The target is a DUF1659 domain-containing protein from Bacillales.

Target sequence: MADQIPVSSTLRIDFETGLTEKGDIAFKRRSFTNIKTEATAEQLFSTAVAISSVQNYPMSEVTRVDTYSLIG

Starting minibinder: SEEEVEEEVLRKAREAVVALPAIFHEDVDEEYIEIIIDDVFETLFDVLDKIDEEGGASSSSRRRRRRRVLARLKSVKELSLEIIRERRR

Predicted structure:
């Protein structure tokens, strides 16, 4: 029997920061590793909103990335 | 006013930095948290620098505001780190 064990979680926030020299939309990604695997989506989103409020750039996307170890 | 803008920006920075410990694993490296907080502060200084530039502030005036704001943010950063330390108990 295989099982999966939560290993790590990462919160990722993307911001639209302007235009590149070529005229494309510029993005900035902030990644926060070592997040509690049991953190809820609500906790993570609320924190992302708080972080984004310090600056004027609009949030484009908030993502969580979870990693699991498989054992058998 | 500029004082009101500065206070609002500092209040928002405090809220963000205090929220960070709750989502991180209890064994997170303090140095990592410190780096994240410093990055958030850099974003805040970009906002304040634009305000000073539009107001025609001298370079020495901008440096004094940066020093003043950084000093106030230091206590906020230590609060966040202290929360992390206490969870290890």
């Amino acid at each position: 029997m295989a099982d999966q064990i939560p290993v790590s979680s990462t919160l990722r926030i993307d911001f639209e920061t302007g235009l590149t020299e070529k005229g494309d939309i510029a993005f900035k990604r902030r990644s926060f590793t070592n997040i509690k695997t049991e953190a809820t989506a609500e906790q993570l989103f609320s924190t992302a909103v708080a972080i984004s409020s310090v600056q004027n750039y609009p949030m484009s996307e908030v993502t969580r990335v979870d990693t699991y170890s498989l054992i058998g | 006013s500029e004082e009101e803008v500065e206070e609002e920006v500092l209040r928002k920075a405090r809220e963000a930095v205090v929220a960070l410990p709750a989502i991180f694993h209890e064994d997170v490296d303090e140095e990592y948290i410190e780096i994240i907080i410093d990055d958030v502060f850099e974003t805040l200084f970009d906002v304040l620098d634009k305000i000073d530039e539009e107001g025609g502030a001298s370079s020495s005036s901008r440096r004094r505001r940066r020093r003043r704001v950084l000093a106030r943010l230091k206590s906020v950063k230590e609060l966040s780190l202290e929360i992390i330390r206490e969870r290890r108990r």

All structures and effects on binding here are computed rather than measured, so any of them may be mistaken.

Round 1 makes three substitutions in the starting binder, our first template: A16S, I23R and T43V. A16 rests on target A50 and I51. I23 packs against target I35, Q43, L44 and T47, with a backbone hydrogen bond to K36, while T43 hydrogen-bonds to target R30 and touches Q55. The variant comes out far behind in the prediction and has no reliable binding mode. Putting a charged arginine into a largely nonpolar site is a plausible cause, though the three effects can't be separated.

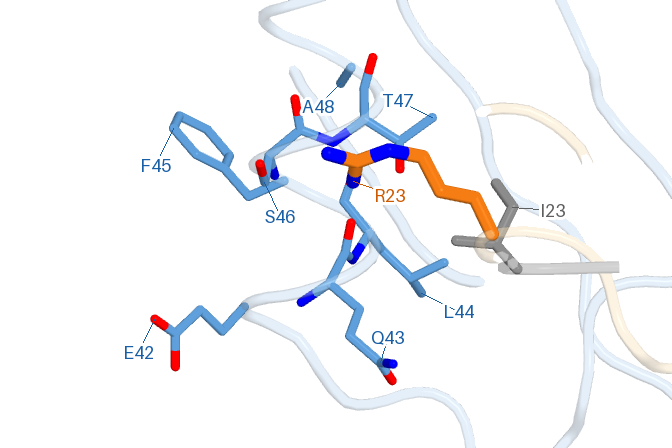
I23R beside target Q43, L44 and T47, with the old side chain in gray, the new one in orange and target residues in blue. The close-ups each come from a single predicted structure, whose polar contacts are dashed; the text follows the consensus of the predictions, so the two can differ.

Round 2 tries H25I, V28N and V40Q. The binder's loop residues H25 and V28 both lie against target N34, H25 also through a backbone hydrogen bond, and V40 in helix 2 just grazes target V54. Together they are predicted to weaken binding. The model can't place the variant with confidence; a reshaped loop or a bulkier, polar residue at 40 could be responsible.

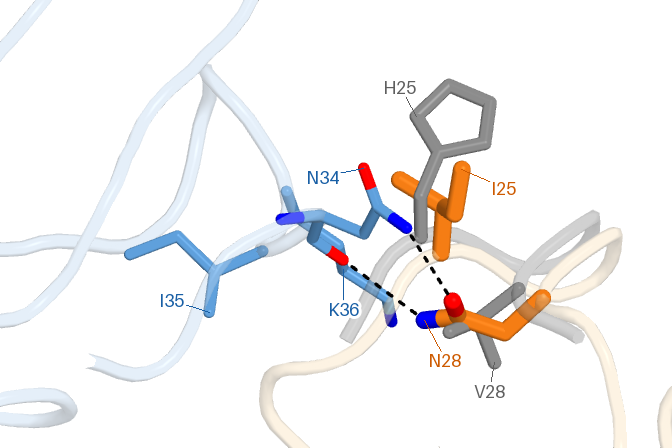
H25I and V28N near target N34, I35 and K36.

In round 3 the only substitution is A22E, at a helix 1 residue whose backbone hydrogen-bonds to target K36. The prediction is essentially unchanged, and the template stays. Glutamate keeps that bond and adds no salt bridge, probably because its side chain points away from the target.

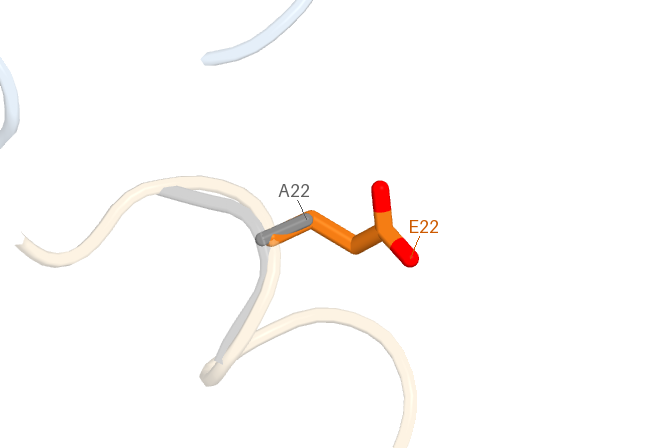
A22E, with no target residue near enough to be drawn.

Round 4 pairs D39Y with R87Y. D39 in helix 2 forms a salt bridge with target R30, and R87 in helix 3 puts a positive charge near the positive target K36. The modelled interface deteriorates, leaving the binder's position uncertain. Losing the salt bridge may cost more than relieving the repulsion gains.

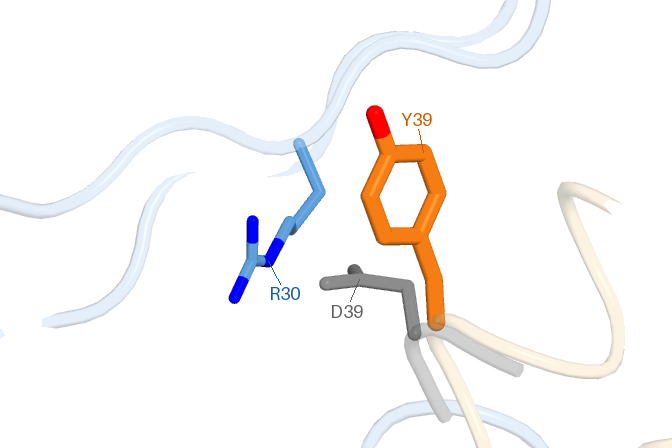
D39Y next to target R30.

Round 5 brings A13L, T43I and R87G. A13 only brushes target V54, T43 contacts target R30 and Q55, and R87 is the charge near target K36. This combination is predicted to impair binding, and no dependable pose emerges. Isoleucine can't make threonine's side-chain hydrogen bond and glycine tends to loosen a helix, so there is more than one suspect.

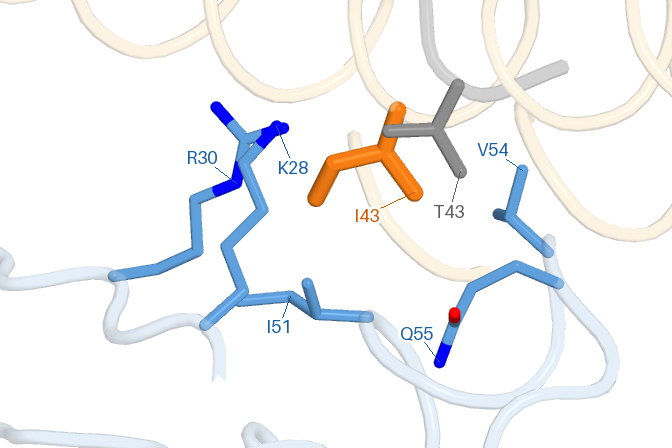
T43I among target R30, V54 and Q55.

Round 6 tests A16V alone, enlarging the helix 1 residue that sits on target A50 and I51. It comes out level with the template in the prediction and isn't kept. Valine also reaches target V54, while binder A19 picks up target T47 and binder T43 bonds to the backbone of target V54. The site seems to have room for a slightly larger nonpolar group, without rewarding it.

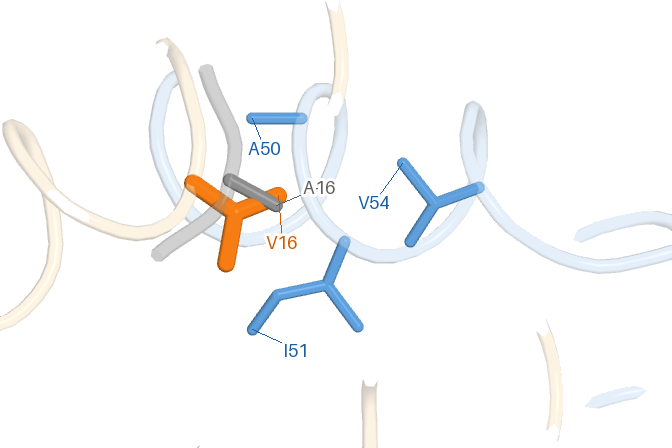
A16V against target A50, I51 and V54.

For round 7 the substitutions are L20Y and T43E. L20 lightly touches target T47 and I51, and T43 is the hydrogen-bond partner of target R30. The pair falls behind in the prediction. Glutamate could in principle pair with R30, but there is no trustworthy structure to show it. Either its length or the bulk of tyrosine may fit poorly.

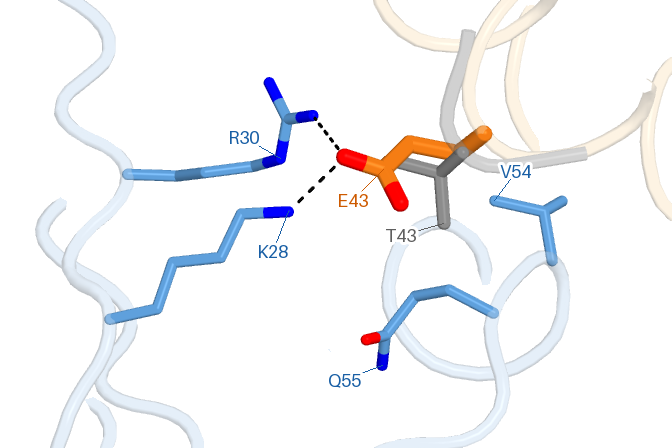
T43E near target K28, R30, V54 and Q55.

Round 8 changes only that leucine beside target T47 and I51, with L20N. Predicted binding weakens sharply, and the binder has no well-defined place on the target. Such light contacts don't explain so large an effect. Leucine may support the binder's own helical packing or shield the interface from water, jobs that suit asparagine badly.

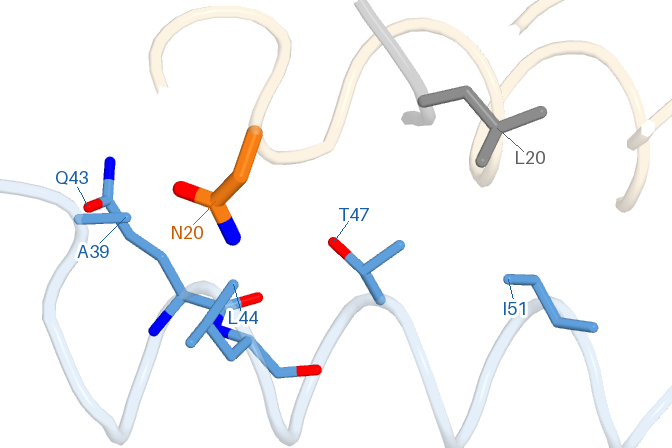
L20N with target L44, T47 and I51.

Round 9 combines K12F, I23L and R87Y. K12 in helix 1 lies on target S53, I23 fills the site around target I35 and L44, and R87 is close to target K36. The modelled interface deteriorates badly, with no convincing arrangement of the two chains. Leucine keeps the nonpolar character at 23 but branches differently, and two charges give way to aromatic rings. The blame can't be assigned to any one of these.

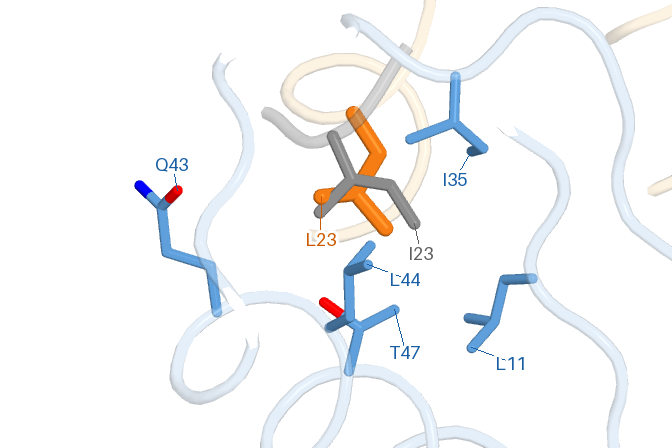
I23L amid target L11, I35, L44 and T47.

In round 10 we have D27Y and Y32F. The loop residue D27 skims target N34, while Y32 in helix 2 packs on target T33 and hydrogen-bonds to both its side chain and its backbone. The pair is predicted to impair binding severely, and the pose becomes unreliable. Phenylalanine lacks the hydroxyl for those bonds, which is a likely reason, although D27Y may also disturb the loop.

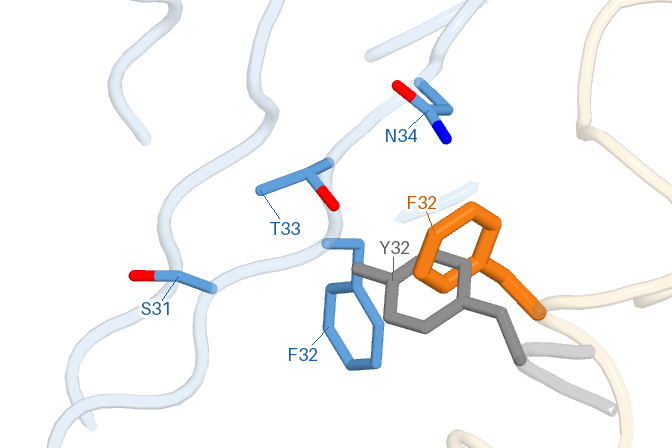
Y32F alongside target S31, F32, T33 and N34.

Round 11 introduces V47Q and R87Q. V47 in helix 2 makes glancing contact with target V54, Q55 and N56, and R87 faces the like charge of target K36. Predicted binding hardly moves, so the template stands. Q47 packs on target V54 and hydrogen-bonds to the backbone of V54 and Q55, while Q87 stays at the fringe of target K36. The new bonds may merely replace ones to water, and the repulsion appears to matter little.

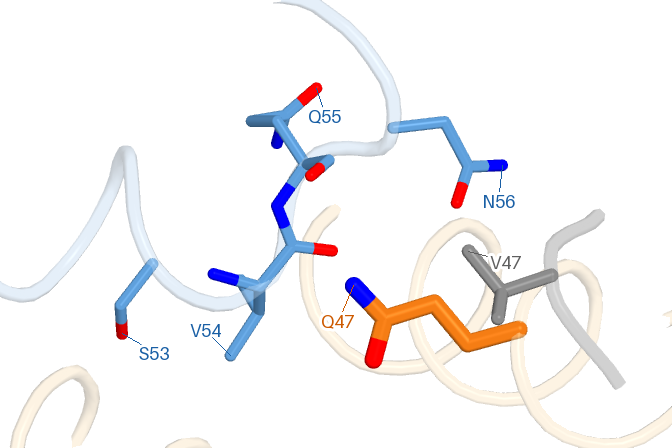
V47Q beside target V54, Q55 and N56.

Round 12 uses D39S and R87M, replacing the binder's salt-bridge partner for target R30 and its arginine near target K36. The result is predicted to weaken binding, and its docking is uncertain. Since position 87 accepted glutamine in round 11, the missing negative charge at 39 is the likelier cause, as in round 4.

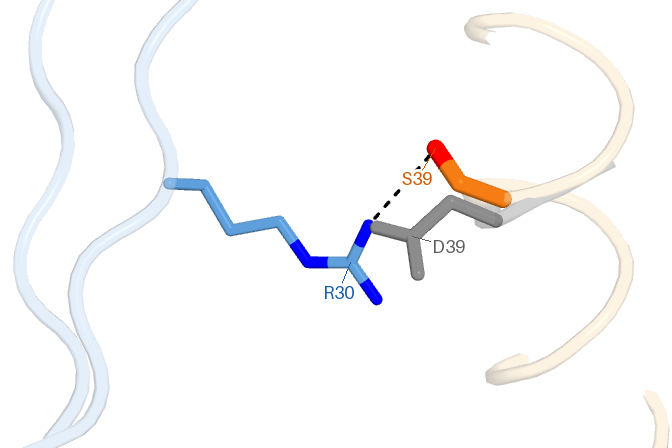
D39S facing target R30.

Round 13 is I23S by itself, at the residue packed against target I35, Q43, L44 and T47. It comes out behind in the prediction, without a settled binding mode. A small polar serine presumably leaves this nonpolar site underfilled, and here no other substitution shares the blame.

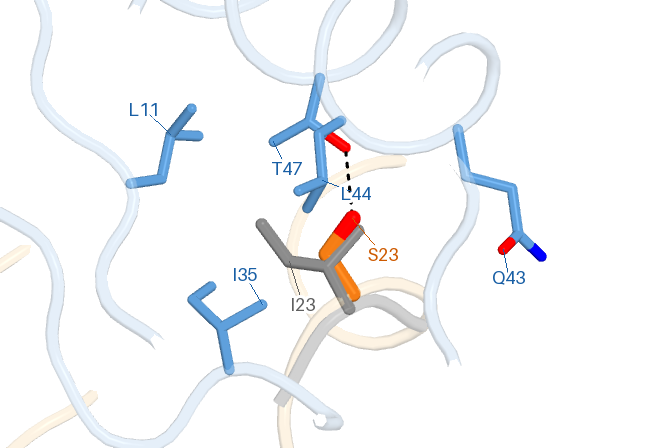
I23S surrounded by target L11, I35, L44 and T47.

Round 14 makes the single substitution V40A, where valine only grazes target V54. The modelled interface improves, and this becomes the template. Alanine touches V54 just as lightly, but its neighbors shift. Binder Y32 now packs on target F32 instead of T33, binder I36 moves from target F32 to I51, and binder I35 meets target R30, while binder A16 loses target I51. The smaller, helix-friendly residue probably lets helix 2 seat more comfortably.

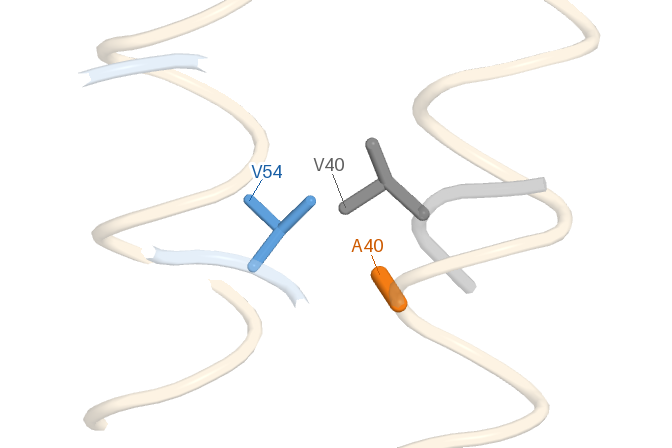
V40A next to target V54.

Round 15 adds A19M, S59A and R65L. A19 in helix 1 is just within reach of target T47, and S59 and R65 in helix 3 have no lasting contact with the target. The set is predicted to strengthen binding, and all three are carried forward. M19 packs on target S46 and T47, and binder A16 regains target I51, though binder L20 loses its packing on I51 and binder T43 on target Q55. Methionine's flexible chain plausibly covers surface that alanine left open, but the two remote substitutions could help through the binder's fold.

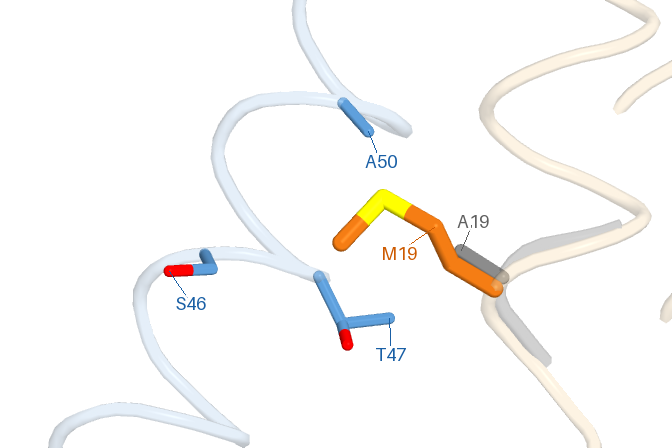
A19M by target S46, T47 and A50.

Round 16 applies A16K, I35L and D39A. In this template A16 sits on target A50 and I51, I35 leans on target R30, and D39 pairs with R30 and touches target Q55. The prediction puts the variant far behind and offers no credible pose. A long, charged lysine on a nonpolar patch and the loss of the salt bridge are both reasonable explanations.

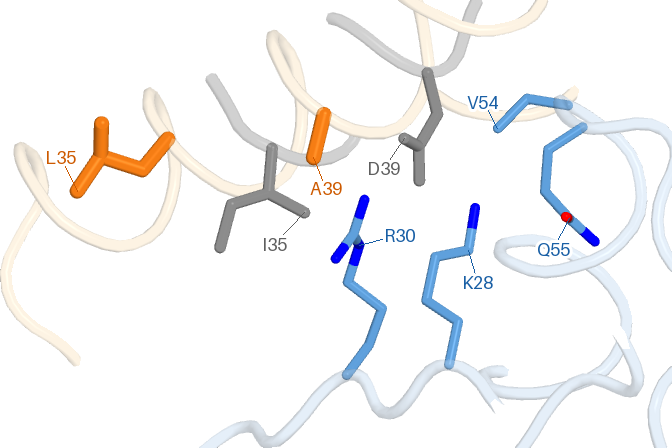
D39A and I35L near target K28, R30, V54 and Q55.

Round 17 couples K12M with F24E. K12 packs on target S53, and F24, in the loop after helix 1, on target N34 and I35. A large loss of binding is predicted, with the binder's placement left in doubt. Swapping an aromatic ring for a charge beside target I35 probably removes useful packing, though K12M may contribute.

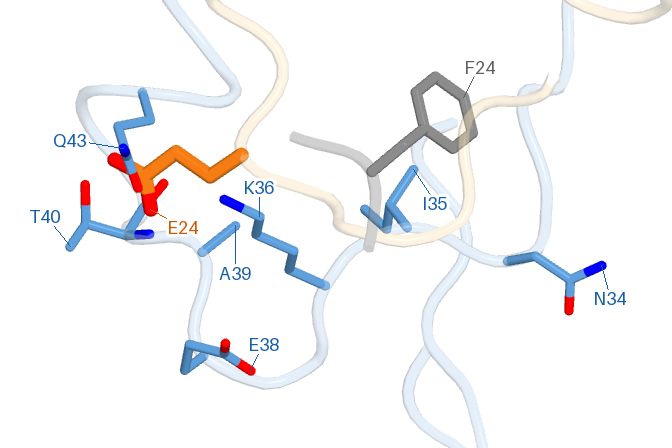
F24E near target N34, I35 and K36.

Round 18 tries K12R and V18L, both in helix 1. K12 rests on target S53, whereas V18 has no regular partner on the target. The pair comes out ahead in the prediction and becomes the template. R12 keeps the packing and adds a hydrogen bond to the backbone of target S53, a task well suited to arginine's long reach and multiple donors. L18 still makes no steady contact but may stabilize the helix, so neither gets sole credit.

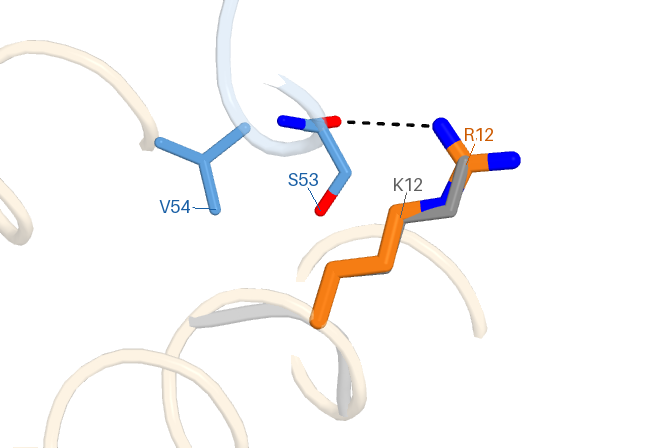
K12R beside target S53 and V54.

Round 19 makes I23L, H25G and Y32D. Here I23 packs on target I35 and L44 and bonds to the K36 backbone, H25 lies on target K36, and Y32 packs on target F32 while hydrogen-bonding to T33. The modelled interface deteriorates, and the template is retained. L23 keeps the old contacts and adds target Q43 and T47, and binder I35 gains target F32. However, G25 scarcely reaches target K36, binder A22 loses its bond to that residue, and D32 touches target F32 without bonding to T33. The lost hydrogen bonds and a more flexible loop likely outweigh the extra packing.

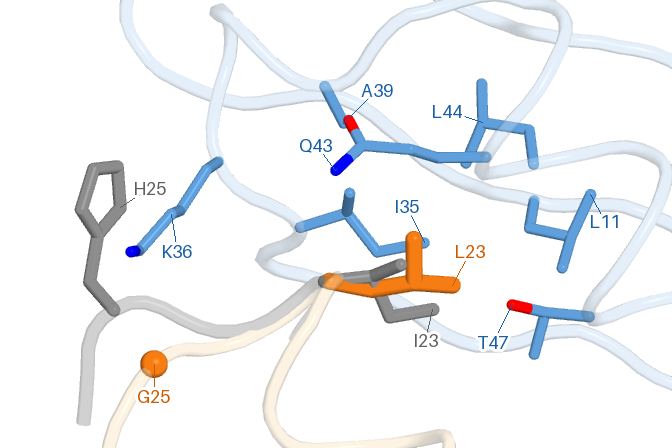
I23L and H25G with target I35, K36, L44 and T47.

The best design is therefore the round 18 template, carrying K12R, V18L, A19M, V40A, S59A and R65L. It comes out far ahead of the starting binder in the prediction, with a confidently modelled interface.

Its sequence: SEEEVEEEVLRRAREAVLMLPAIFHEDVDEEYIEIIIDDAFETLFDVLDKIDEEGGASASSRRRLRRRVLARLKSVKELSLEIIRERRR

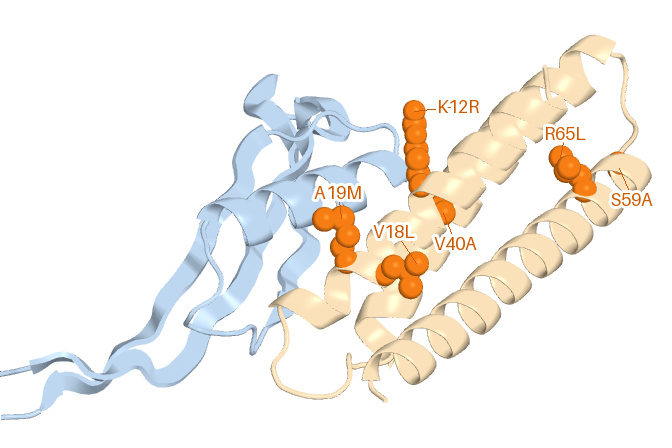
The final complex, with the target in pale blue, the binder in pale orange and side chains that differ from the start as orange spheres.

The predictions favor a binder that lays nonpolar side chains along the target's S46 to V54 helix and against its I35 and L44. On the binder that means a small residue at 16 (alanine or valine), methionine at 19, leucine at 20, isoleucine at 23 and 36, and phenylalanine at 24, with alanine preferred to valine at 40. Around this packing, the favored polar anchors are binder R12 to the target S53 backbone, Y32 to target T33, D39 to target R30 and T43 to the target V54 backbone. Binder residues 22 and 23 also hold target K36 through backbone bonds.

The clearest things to avoid are small polar residues at binder positions 20 and 23, each unfavorable on its own. With less certainty, because the evidence comes from combined substitutions, the predictions also argue against charges at 16, 23 or 24 and against giving up Y32, D39 or T43. Adding a charge at 22, or hydrogen bonds at 47 while neutralizing 87, brings no predicted benefit.